# An antibody Fv against a gp53-like domain

The target was a gp53-like domain-containing protein from Enterobacteriaceae, possibly represented here by just one domain.

Target sequence: MLIAGVKTEFYVQWGNATVRNSTGVITLPVAFPNKRLLVLANDITEAATSVVTFGINTDASKSSFTFFSAIGSSESNAGQFAWLAIGY

Starting heavy-chain and light-chain variable domains: VH: EVQLVESGGGLVKPGGSLRLSCAASGFTFRFYVMHWVRQAPGKGLEWVSSIYSSSSDIYYADSVKGRFTISRDNSGNSLFLQMNSLRVEDTAVYYCARGLITVIGDGTDYTIDNWGQGTLVTVSS VL: QSVLTQTPSASGTPGQRVTISCSGSRSSADFDFVYWFQQFPGAAPQLLIYRYDYRPSGVPARFSGSKSDTSASLAISGLRSEDEAHYYCAAYNEKIGQYVFGGGTKVTVL

Predicted complex (target, then binder):
Amino acid sequence: MLIAGVKTEFYVQWGNATVRNSTGVITLPVAFPNKRLLVLANDITEAATSVVTFGINTDASKSSFTFFSAIGSSESNAGQFAWLAIGY
Amino acid sequence: EVQLVESGGGLVKPGGSLRLSCAASGFTFRFYVMHWVRQAPGKGLEWVSSIYSSSSDIYYADSVKGRFTISRDNSGNSLFLQMNSLRVEDTAVYYCARGLITVIGDGTDYTIDNWGQGTLVTVSS
Amino acid sequence: QSVLTQTPSASGTPGQRVTISCSGSRSSADFDFVYWFQQFPGAAPQLLIYRYDYRPSGVPARFSGSKSDTSASLAISGLRSEDEAHYYCAAYNEKIGQYVFGGGTKVTVL
Repeated sequence: MLIAGVKTEFYVQWGNATVRNSTGVITLPVAFPNKRLLVLANDITEAATSVVTFGINTDASKSSFTFFSAIGSSESNAGQFAWLAIGY
Repeated sequence: EVQLVESGGGLVKPGGSLRLSCAASGFTFRFYVMHWVRQAPGKGLEWVSSIYSSSSDIYYADSVKGRFTISRDNSGNSLFLQMNSLRVEDTAVYYCARGLITVIGDGTDYTIDNWGQGTLVTVSS
Repeated sequence: QSVLTQTPSASGTPGQRVTISCSGSRSSADFDFVYWFQQFPGAAPQLLIYRYDYRPSGVPARFSGSKSDTSASLAISGLRSEDEAHYYCAAYNEKIGQYVFGGGTKVTVL
């Protein structure tokens, strides 16, 4: 919990979303005071051969993130997914 | 510099067909929900159809279901509306519109943020 | 079928506050957010308010939105002659995948 030698509070935020599009913006419950460090997203599915994969935008937004979703190399609706965001 | 330019409107007889086009520029077209919204002369706005970025999710107003087909060409940055079995009550200005999707808490925002200029369709004997 | 009912008309003199209502059908709980569009004669609609009460960049602060249990309102404070237009509320019903517009409100500046 030290950033550059300073005691720093880390925030971990998570949720589920359902989006019928291959991209969208997820608004975080709480804006990170300083920086969004990491976002992970994972498909919520029982279909082993059609699992959606996620890319996360490179912007510096502290209050949101943009996802992109695909199956293999083809764009796909995100459908239902879980996400996790870490920052300080 | 989002731009949406509709074309393909005109005069057609009842029972006829028209194909509307919307050329999109200034944004990454394939990632946006696209809509057709129409406005009959002197009347309000009526949503017609929506197509999501994957083209797998398509929705129609009950008044046009089975007669109209929305489609998109993501490589050509174009949205289309094939209108068959046209009726006098389909007479309207047809607008192309861009949709955004933002999840906020347990709700989802489906803002329509940009509109084209419209193209007039007149269905008359 | 979802229906949005708007006040059909509203009027005021310059400087007055005008309020436009938009109420859903009995199934209005199907809508997460309400949007407002402004349309001048002969022009395409333009986004005025999104998510009940957010203004896009460039929309004057005299336009404000609000919500209650089953309805949304648009208020124009300090009415100006240039505010004379049609105003439409809209919402999206995620259960059926359909966008819905209200019937519109003509605002007249006296």

The site comprised a loop at target Arg20, Asn21 and Ser22, the following strand through Thr27, and nearby Phe68, Glu75 and Asn77. Numbering runs sequentially along each chain. All structures and binding effects were computed, not measured. Each round mutated the reference, the best design up to that point.

## Round 1: heavy-chain Ser53Phe/Ser56Val, light-chain Tyr92Phe

Heavy-chain Ser53 hydrogen-bonded to target Asn21 and Ser22, Ser56 grazed target Asn77, and light-chain Tyr92 made no steady contact. Ser53Phe/Ser56Val with Tyr92Phe was predicted to weaken binding greatly, and the starting design remained the reference. No reliable pose emerged, perhaps because a phenyl ring is bulky and cannot replace a hydroxyl's hydrogen bonds.

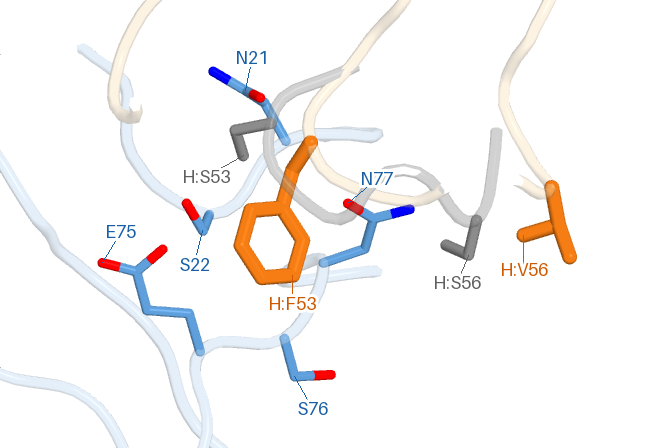
Heavy-chain Ser53Phe/Ser56Val near target Asn21, Ser22 and Asn77, with old side chains gray, new ones orange and target residues blue. Each close-up shows one of several predicted models, with close polar atoms joined by dashes; the text follows the consensus of the predictions, so the two can differ.

## Round 2: heavy-chain Tyr32Phe, light-chain Glu94Pro

Heavy-chain Tyr32 had no steady partner, while light-chain Glu94 bonded through its backbone to target Arg20. Tyr32Phe with Glu94Pro left predicted binding about the same and was not kept. Proline preserved the backbone bond, suggesting that the acid was dispensable. Elsewhere, the heavy chain gained contacts at target Thr18 and Arg20 but lost some at Val25, Thr27 and Asn77.

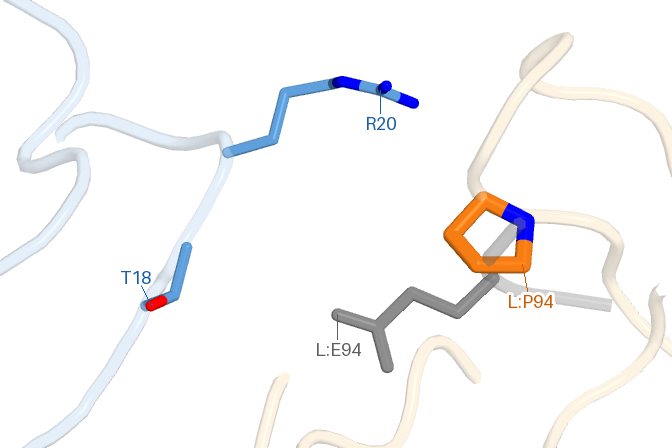
Light-chain Glu94Pro with target Thr18 and Arg20.

## Round 3: heavy-chain Arg30Leu/Ser56Gln/Thr102Trp

Heavy-chain Arg30 formed a salt bridge with target Glu75, Ser56 brushed target Asn77, and Thr102 rested on target Val25. Arg30Leu/Ser56Gln/Thr102Trp was predicted to weaken binding sharply and was discarded. Its placement was uncertain; losing the charge pair or crowding the strand with tryptophan could each have contributed.

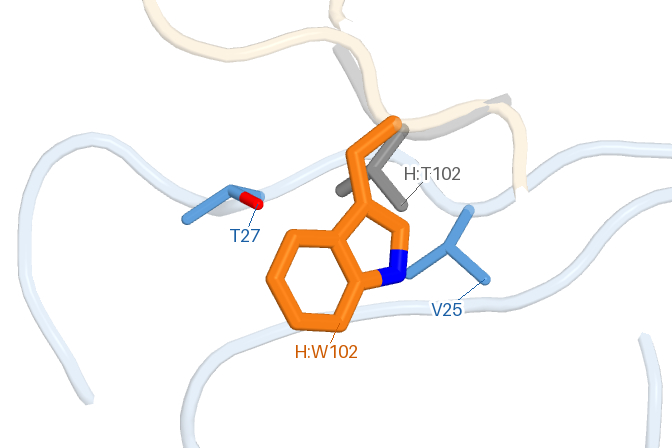
Heavy-chain Thr102Trp with target Val25 and Thr27.

## Round 4: heavy-chain Val33Ile/Asp106Thr, light-chain Ser28Asn

Heavy-chain Val33 just reached target Asn21; heavy-chain Asp106 and light-chain Ser28 had no lasting contacts. Predicted binding hardly moved with Val33Ile/Asp106Thr and Ser28Asn, so the reference stood. None of the new residues engaged the target, and heavy-chain Ser54 lost its bond to target Asn77, apparently at little cost.

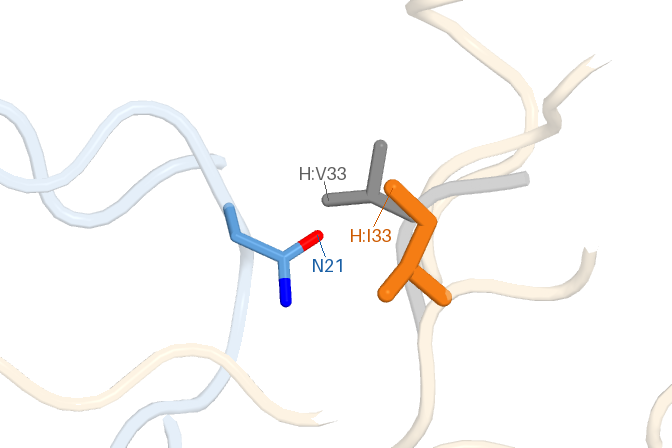
Heavy-chain Val33Ile with target Asn21.

## Round 5: heavy-chain Ser54Leu/Asp57His/Ile101Asp

Heavy-chain Ser54 and Asp57 hydrogen-bonded to target Asn77, while Ile101 lay against target Asn21 and paired backbones with Val25. Ser54Leu/Asp57His/Ile101Asp was predicted to bind much as before and was not adopted. The pose shifted: Leu54 met target Ser76, His57 only skimmed Asn77, and Asp101 formed a salt bridge with target Arg20. These gains may have offset the lost backbone pairing and contacts at target Asn21.

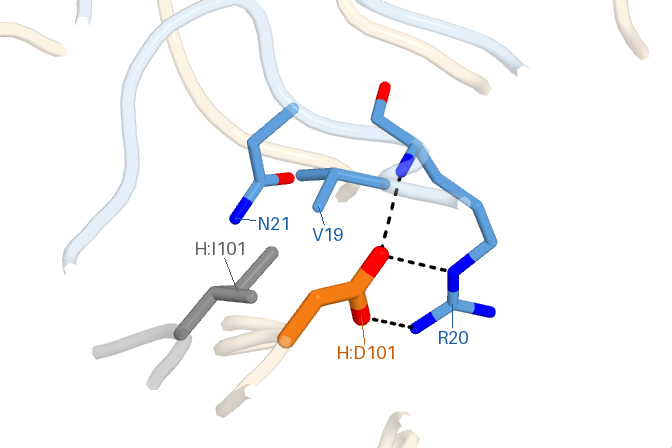
Heavy-chain Ile101Asp with target Val19, Arg20 and Asn21.

## Round 6: heavy-chain Phe31Pro/Ser53Arg/Tyr59Leu

Heavy-chain Phe31 lay against target Thr23 and Phe68, Ser53 held the Asn21 loop, and Tyr59 hydrogen-bonded to target Arg20. Phe31Pro/Ser53Arg/Tyr59Leu was predicted to weaken binding and was dropped. No dependable complex was modelled. Arginine may have been too long for serine's place, and leucine lacked tyrosine's hydroxyl.

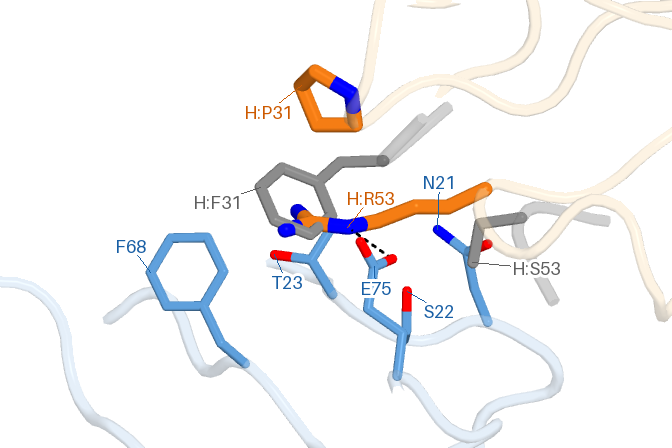
Heavy-chain Phe31Pro/Ser53Arg near target Asn21, Ser22, Thr23 and Phe68.

## Round 7: heavy-chain Ser53Asn/Asp57Thr

Heavy-chain Ser53Asn/Asp57Thr replaced the hydrogen-bond partners of target Asn21, Ser22 and Asn77 with other polar residues. The pair was predicted to weaken binding, leaving the reference in place. Its pose was unresolved, but polarity alone seemed insufficient, since hydrogen bonds also depend on reach and direction.

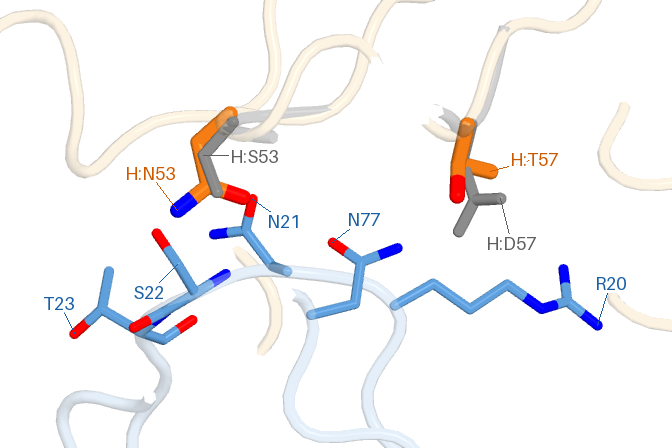
Heavy-chain Ser53Asn/Asp57Thr, overlaid on the reference pose, near target Asn21, Ser22 and Asn77.

## Round 8: heavy-chain Arg30Pro/Ser53Arg

Heavy-chain Arg30Pro/Ser53Arg altered both the salt-bridge partner of target Glu75 and the serine at the Asn21 loop. Binding was predicted to weaken severely, and the variant was set aside. With no trustworthy pose, the cause remained open, though the new arginine evidently did not compensate for the old one.

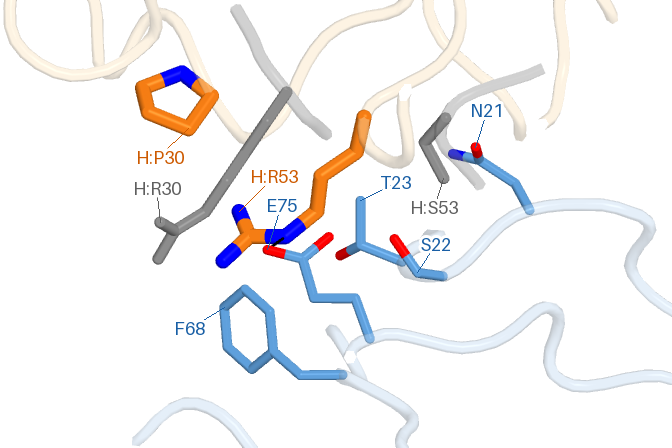
Heavy-chain Arg30Pro/Ser53Arg near target Asn21, Ser22 and Glu75.

## Round 9: heavy-chain Phe31Trp/Tyr32Phe/Ser53Tyr

Heavy-chain Phe31Trp/Tyr32Phe/Ser53Tyr enlarged the residues facing target Thr23, Phe68 and the Asn21 loop, and trimmed the unengaged Tyr32. This was predicted to weaken binding substantially and was not retained. No convincing pose formed. Tyr32Phe had been tolerated in round 2, so crowding by the larger rings was the likelier cause.

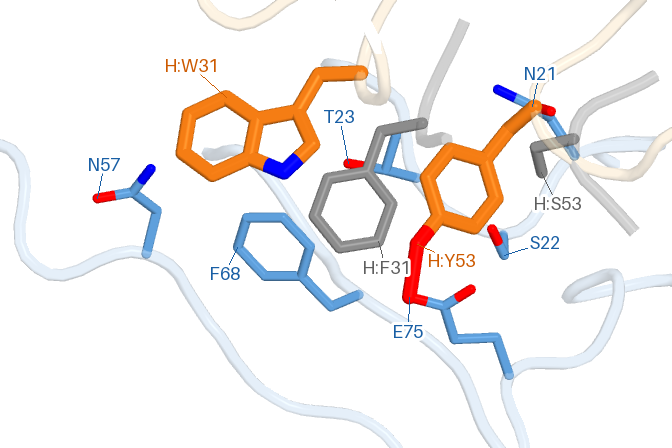
Heavy-chain Phe31Trp/Ser53Tyr near target Asn21, Ser22, Thr23 and Phe68.

## Round 10: heavy-chain Ser54Tyr/Ile101Gln, light-chain Glu94Asp

Heavy-chain Ser54 bonded to target Asn77, Ile101 contacted target Asn21 and Val25, and light-chain Glu94 bonded to target Arg20. Ser54Tyr/Ile101Gln with Glu94Asp was predicted to weaken binding markedly and was abandoned. The Fv could not be placed reliably. All three positions had tolerated other replacements, so these particular side chains, perhaps the bulky tyrosine, seemed responsible.

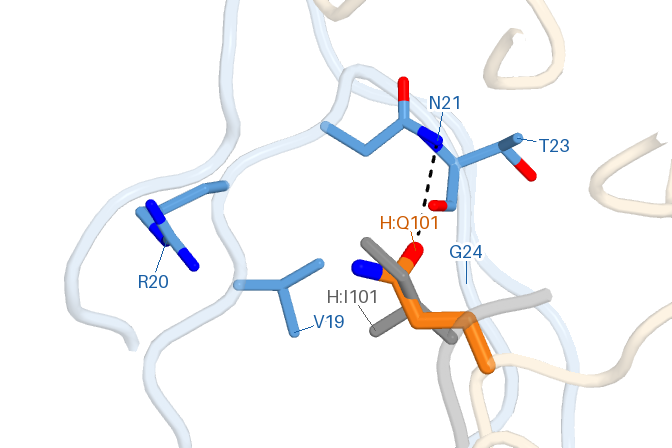
Heavy-chain Ile101Gln near target Val19, Arg20 and Asn21.

## Round 11: heavy-chain Phe31Asn/Ser53Thr/Ser54Val

Heavy-chain Phe31 covered target Thr23 and Phe68, while Ser53 and Ser54 bonded to the Asn21 loop and Asn77, respectively. Phe31Asn/Ser53Thr/Ser54Val was predicted to strengthen binding and became the reference. Thr53 kept serine's hydrogen bonds and added packing against target Asn21, and Val54 settled against target Glu75, Ser76 and Asn77. These small, branched side chains probably fitted more snugly, outweighing Asn31's faint contact and the lost packing of heavy-chain Tyr52 on target Arg20.

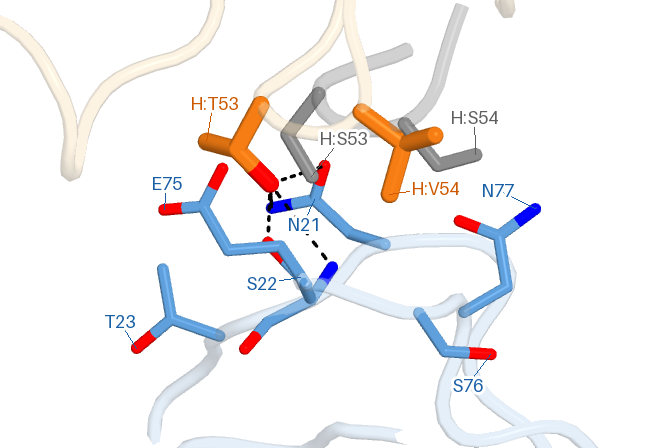
Heavy-chain Ser53Thr/Ser54Val near target Asn21, Ser22, Glu75, Ser76 and Asn77.

## Round 12: heavy-chain Gly99Ala/Thr108Asn

Neither heavy-chain Gly99 nor Thr108 steadily touched the target. Gly99Ala/Thr108Asn was predicted to strengthen binding and was carried forward. Asn108 hydrogen-bonded to the backbone of target Thr18, while heavy-chain Asn31, Leu100 and Ile101 gained packing on target Thr23, Val25 and Val19, respectively. Ala99 made no contact but, being less flexible than glycine, may have steadied the loop.

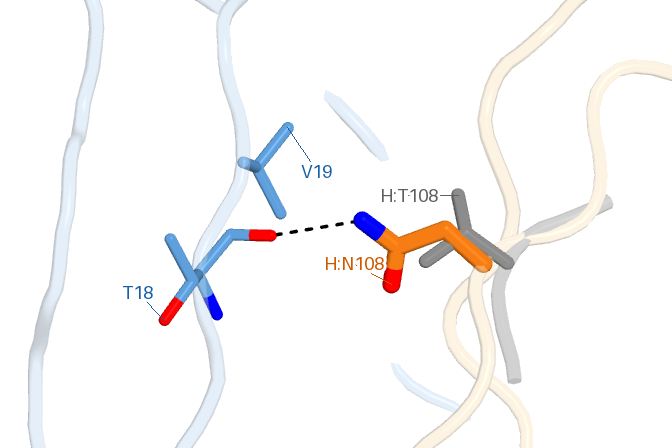
Heavy-chain Thr108Asn with target Thr18 and Val19.

## Round 13: heavy-chain Ile104Val, light-chain Tyr92Phe/Gly97Leu

Heavy-chain Ile104 leaned on target Thr27; light-chain Tyr92 and Gly97 had no steady partners. Ile104Val with Tyr92Phe/Gly97Leu was predicted to strengthen binding further, giving a new reference. Leu97 packed against target Arg20, whose long aliphatic stem can suit a nonpolar neighbor. That was the likeliest gain, since Val104 scarcely reached Thr27, Phe92 stayed unengaged, and heavy-chain Asn31 lost its packing on target Thr23.

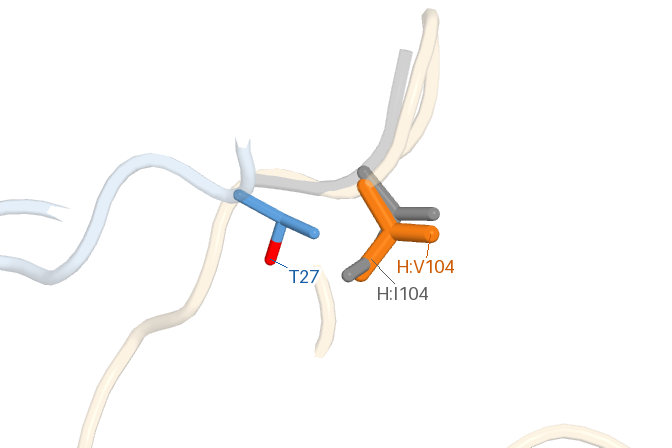
Heavy-chain Ile104Val with target Thr27.

## Round 14: heavy-chain Val33Ile/Thr102Ile

Heavy-chain Val33 grazed target Asn21, and Thr102 lay on target Val25. With Val33Ile/Thr102Ile, predicted binding was essentially unchanged, and the reference stayed. Ile33 now packed on Asn21 and Ile102 maintained the Val25 contact, but the extra nonpolar surface apparently added little.

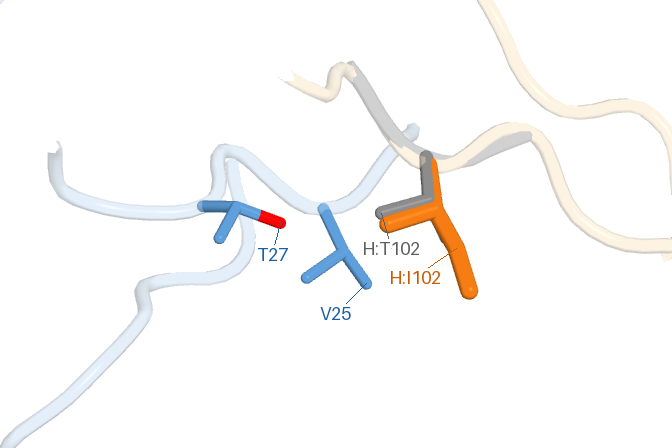
Heavy-chain Thr102Ile with target Val25 and Thr27.

## Round 15: heavy-chain Val33Ile/Thr102Ile, light-chain Lys95Ser

The same heavy-chain pair, facing target Asn21 and Val25, was joined by Lys95Ser at an unengaged light-chain position. The combination was predicted to leave binding about level and was not kept. The isoleucines packed as before and Ser95 found no partner, suggesting that the lysine's charge mattered little.

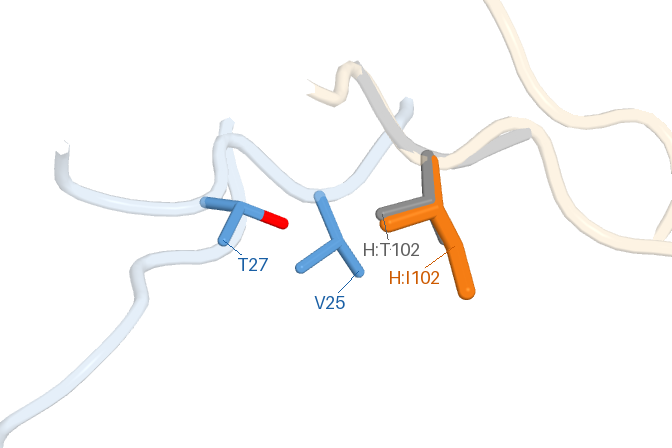
Heavy-chain Thr102Ile beside target Val25 and Thr27.

## Round 16: heavy-chain Val33Ile/Ser55Pro/Thr102Ile

Heavy-chain Val33Ile/Ser55Pro/Thr102Ile combined the mutations facing target Asn21 and Val25 with one at Ser55, which had no steady contact. No appreciable change in binding was predicted, and the reference held. The isoleucines repeated their contacts, while Pro55 stayed clear of the target, its rigid ring seemingly accommodated.

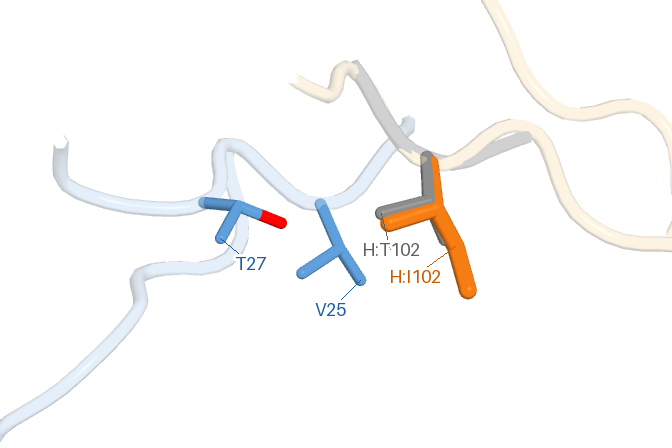
Heavy-chain Thr102Ile near target Val25 and Thr27.

## The resulting design

The best design came from round 13 and carried heavy-chain Phe31Asn/Ser53Thr/Ser54Val/Gly99Ala/Ile104Val/Thr108Asn and light-chain Tyr92Phe/Gly97Leu. It was predicted to bind far more strongly than the starting Fv, with a confidently modelled interface.

Final sequences: VH: EVQLVESGGGLVKPGGSLRLSCAASGFTFRNYVMHWVRQAPGKGLEWVSSIYTVSSDIYYADSVKGRFTISRDNSGNSLFLQMNSLRVEDTAVYYCARALITVVGDGNDYTIDNWGQGTLVTVSS VL: QSVLTQTPSASGTPGQRVTISCSGSRSSADFDFVYWFQQFPGAAPQLLIYRYDYRPSGVPARFSGSKSDTSASLAISGLRSEDEAHYYCAAFNEKILQYVFGGGTKVTVL

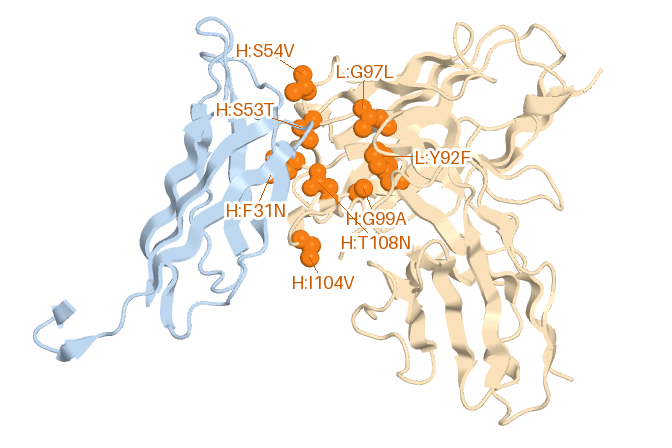
The final complex, with the target pale blue, the binder pale orange and mutated side chains as orange spheres.

## What the target asks of a binder

The predictions favored backbone pairing of heavy-chain Ile101 and Val103 with the target strand at Val25 and Thr27, supported by nonpolar packing from Leu100 and a modest branched residue at 102. At the target's Asn21 loop, they favored a small hydroxyl side chain at heavy-chain 53, with threonine in the best design and Tyr52 packing alongside.

Around this core, the favored heavy chain placed Arg30 at target Glu75, a compact nonpolar Val54 against Glu75 and Ser76, Asp57 at Asn77, and Asn108 at the Thr18 backbone. Target Arg20 took a hydrogen bond with heavy-chain Tyr59 and packing from light-chain Leu97.

The predictions disfavored variants with anything but serine or threonine at heavy-chain 53, without Arg30, or with large aromatic rings at heavy-chain 54 or 102. Because mutations always came in groups, these single-position preferences remained inferences.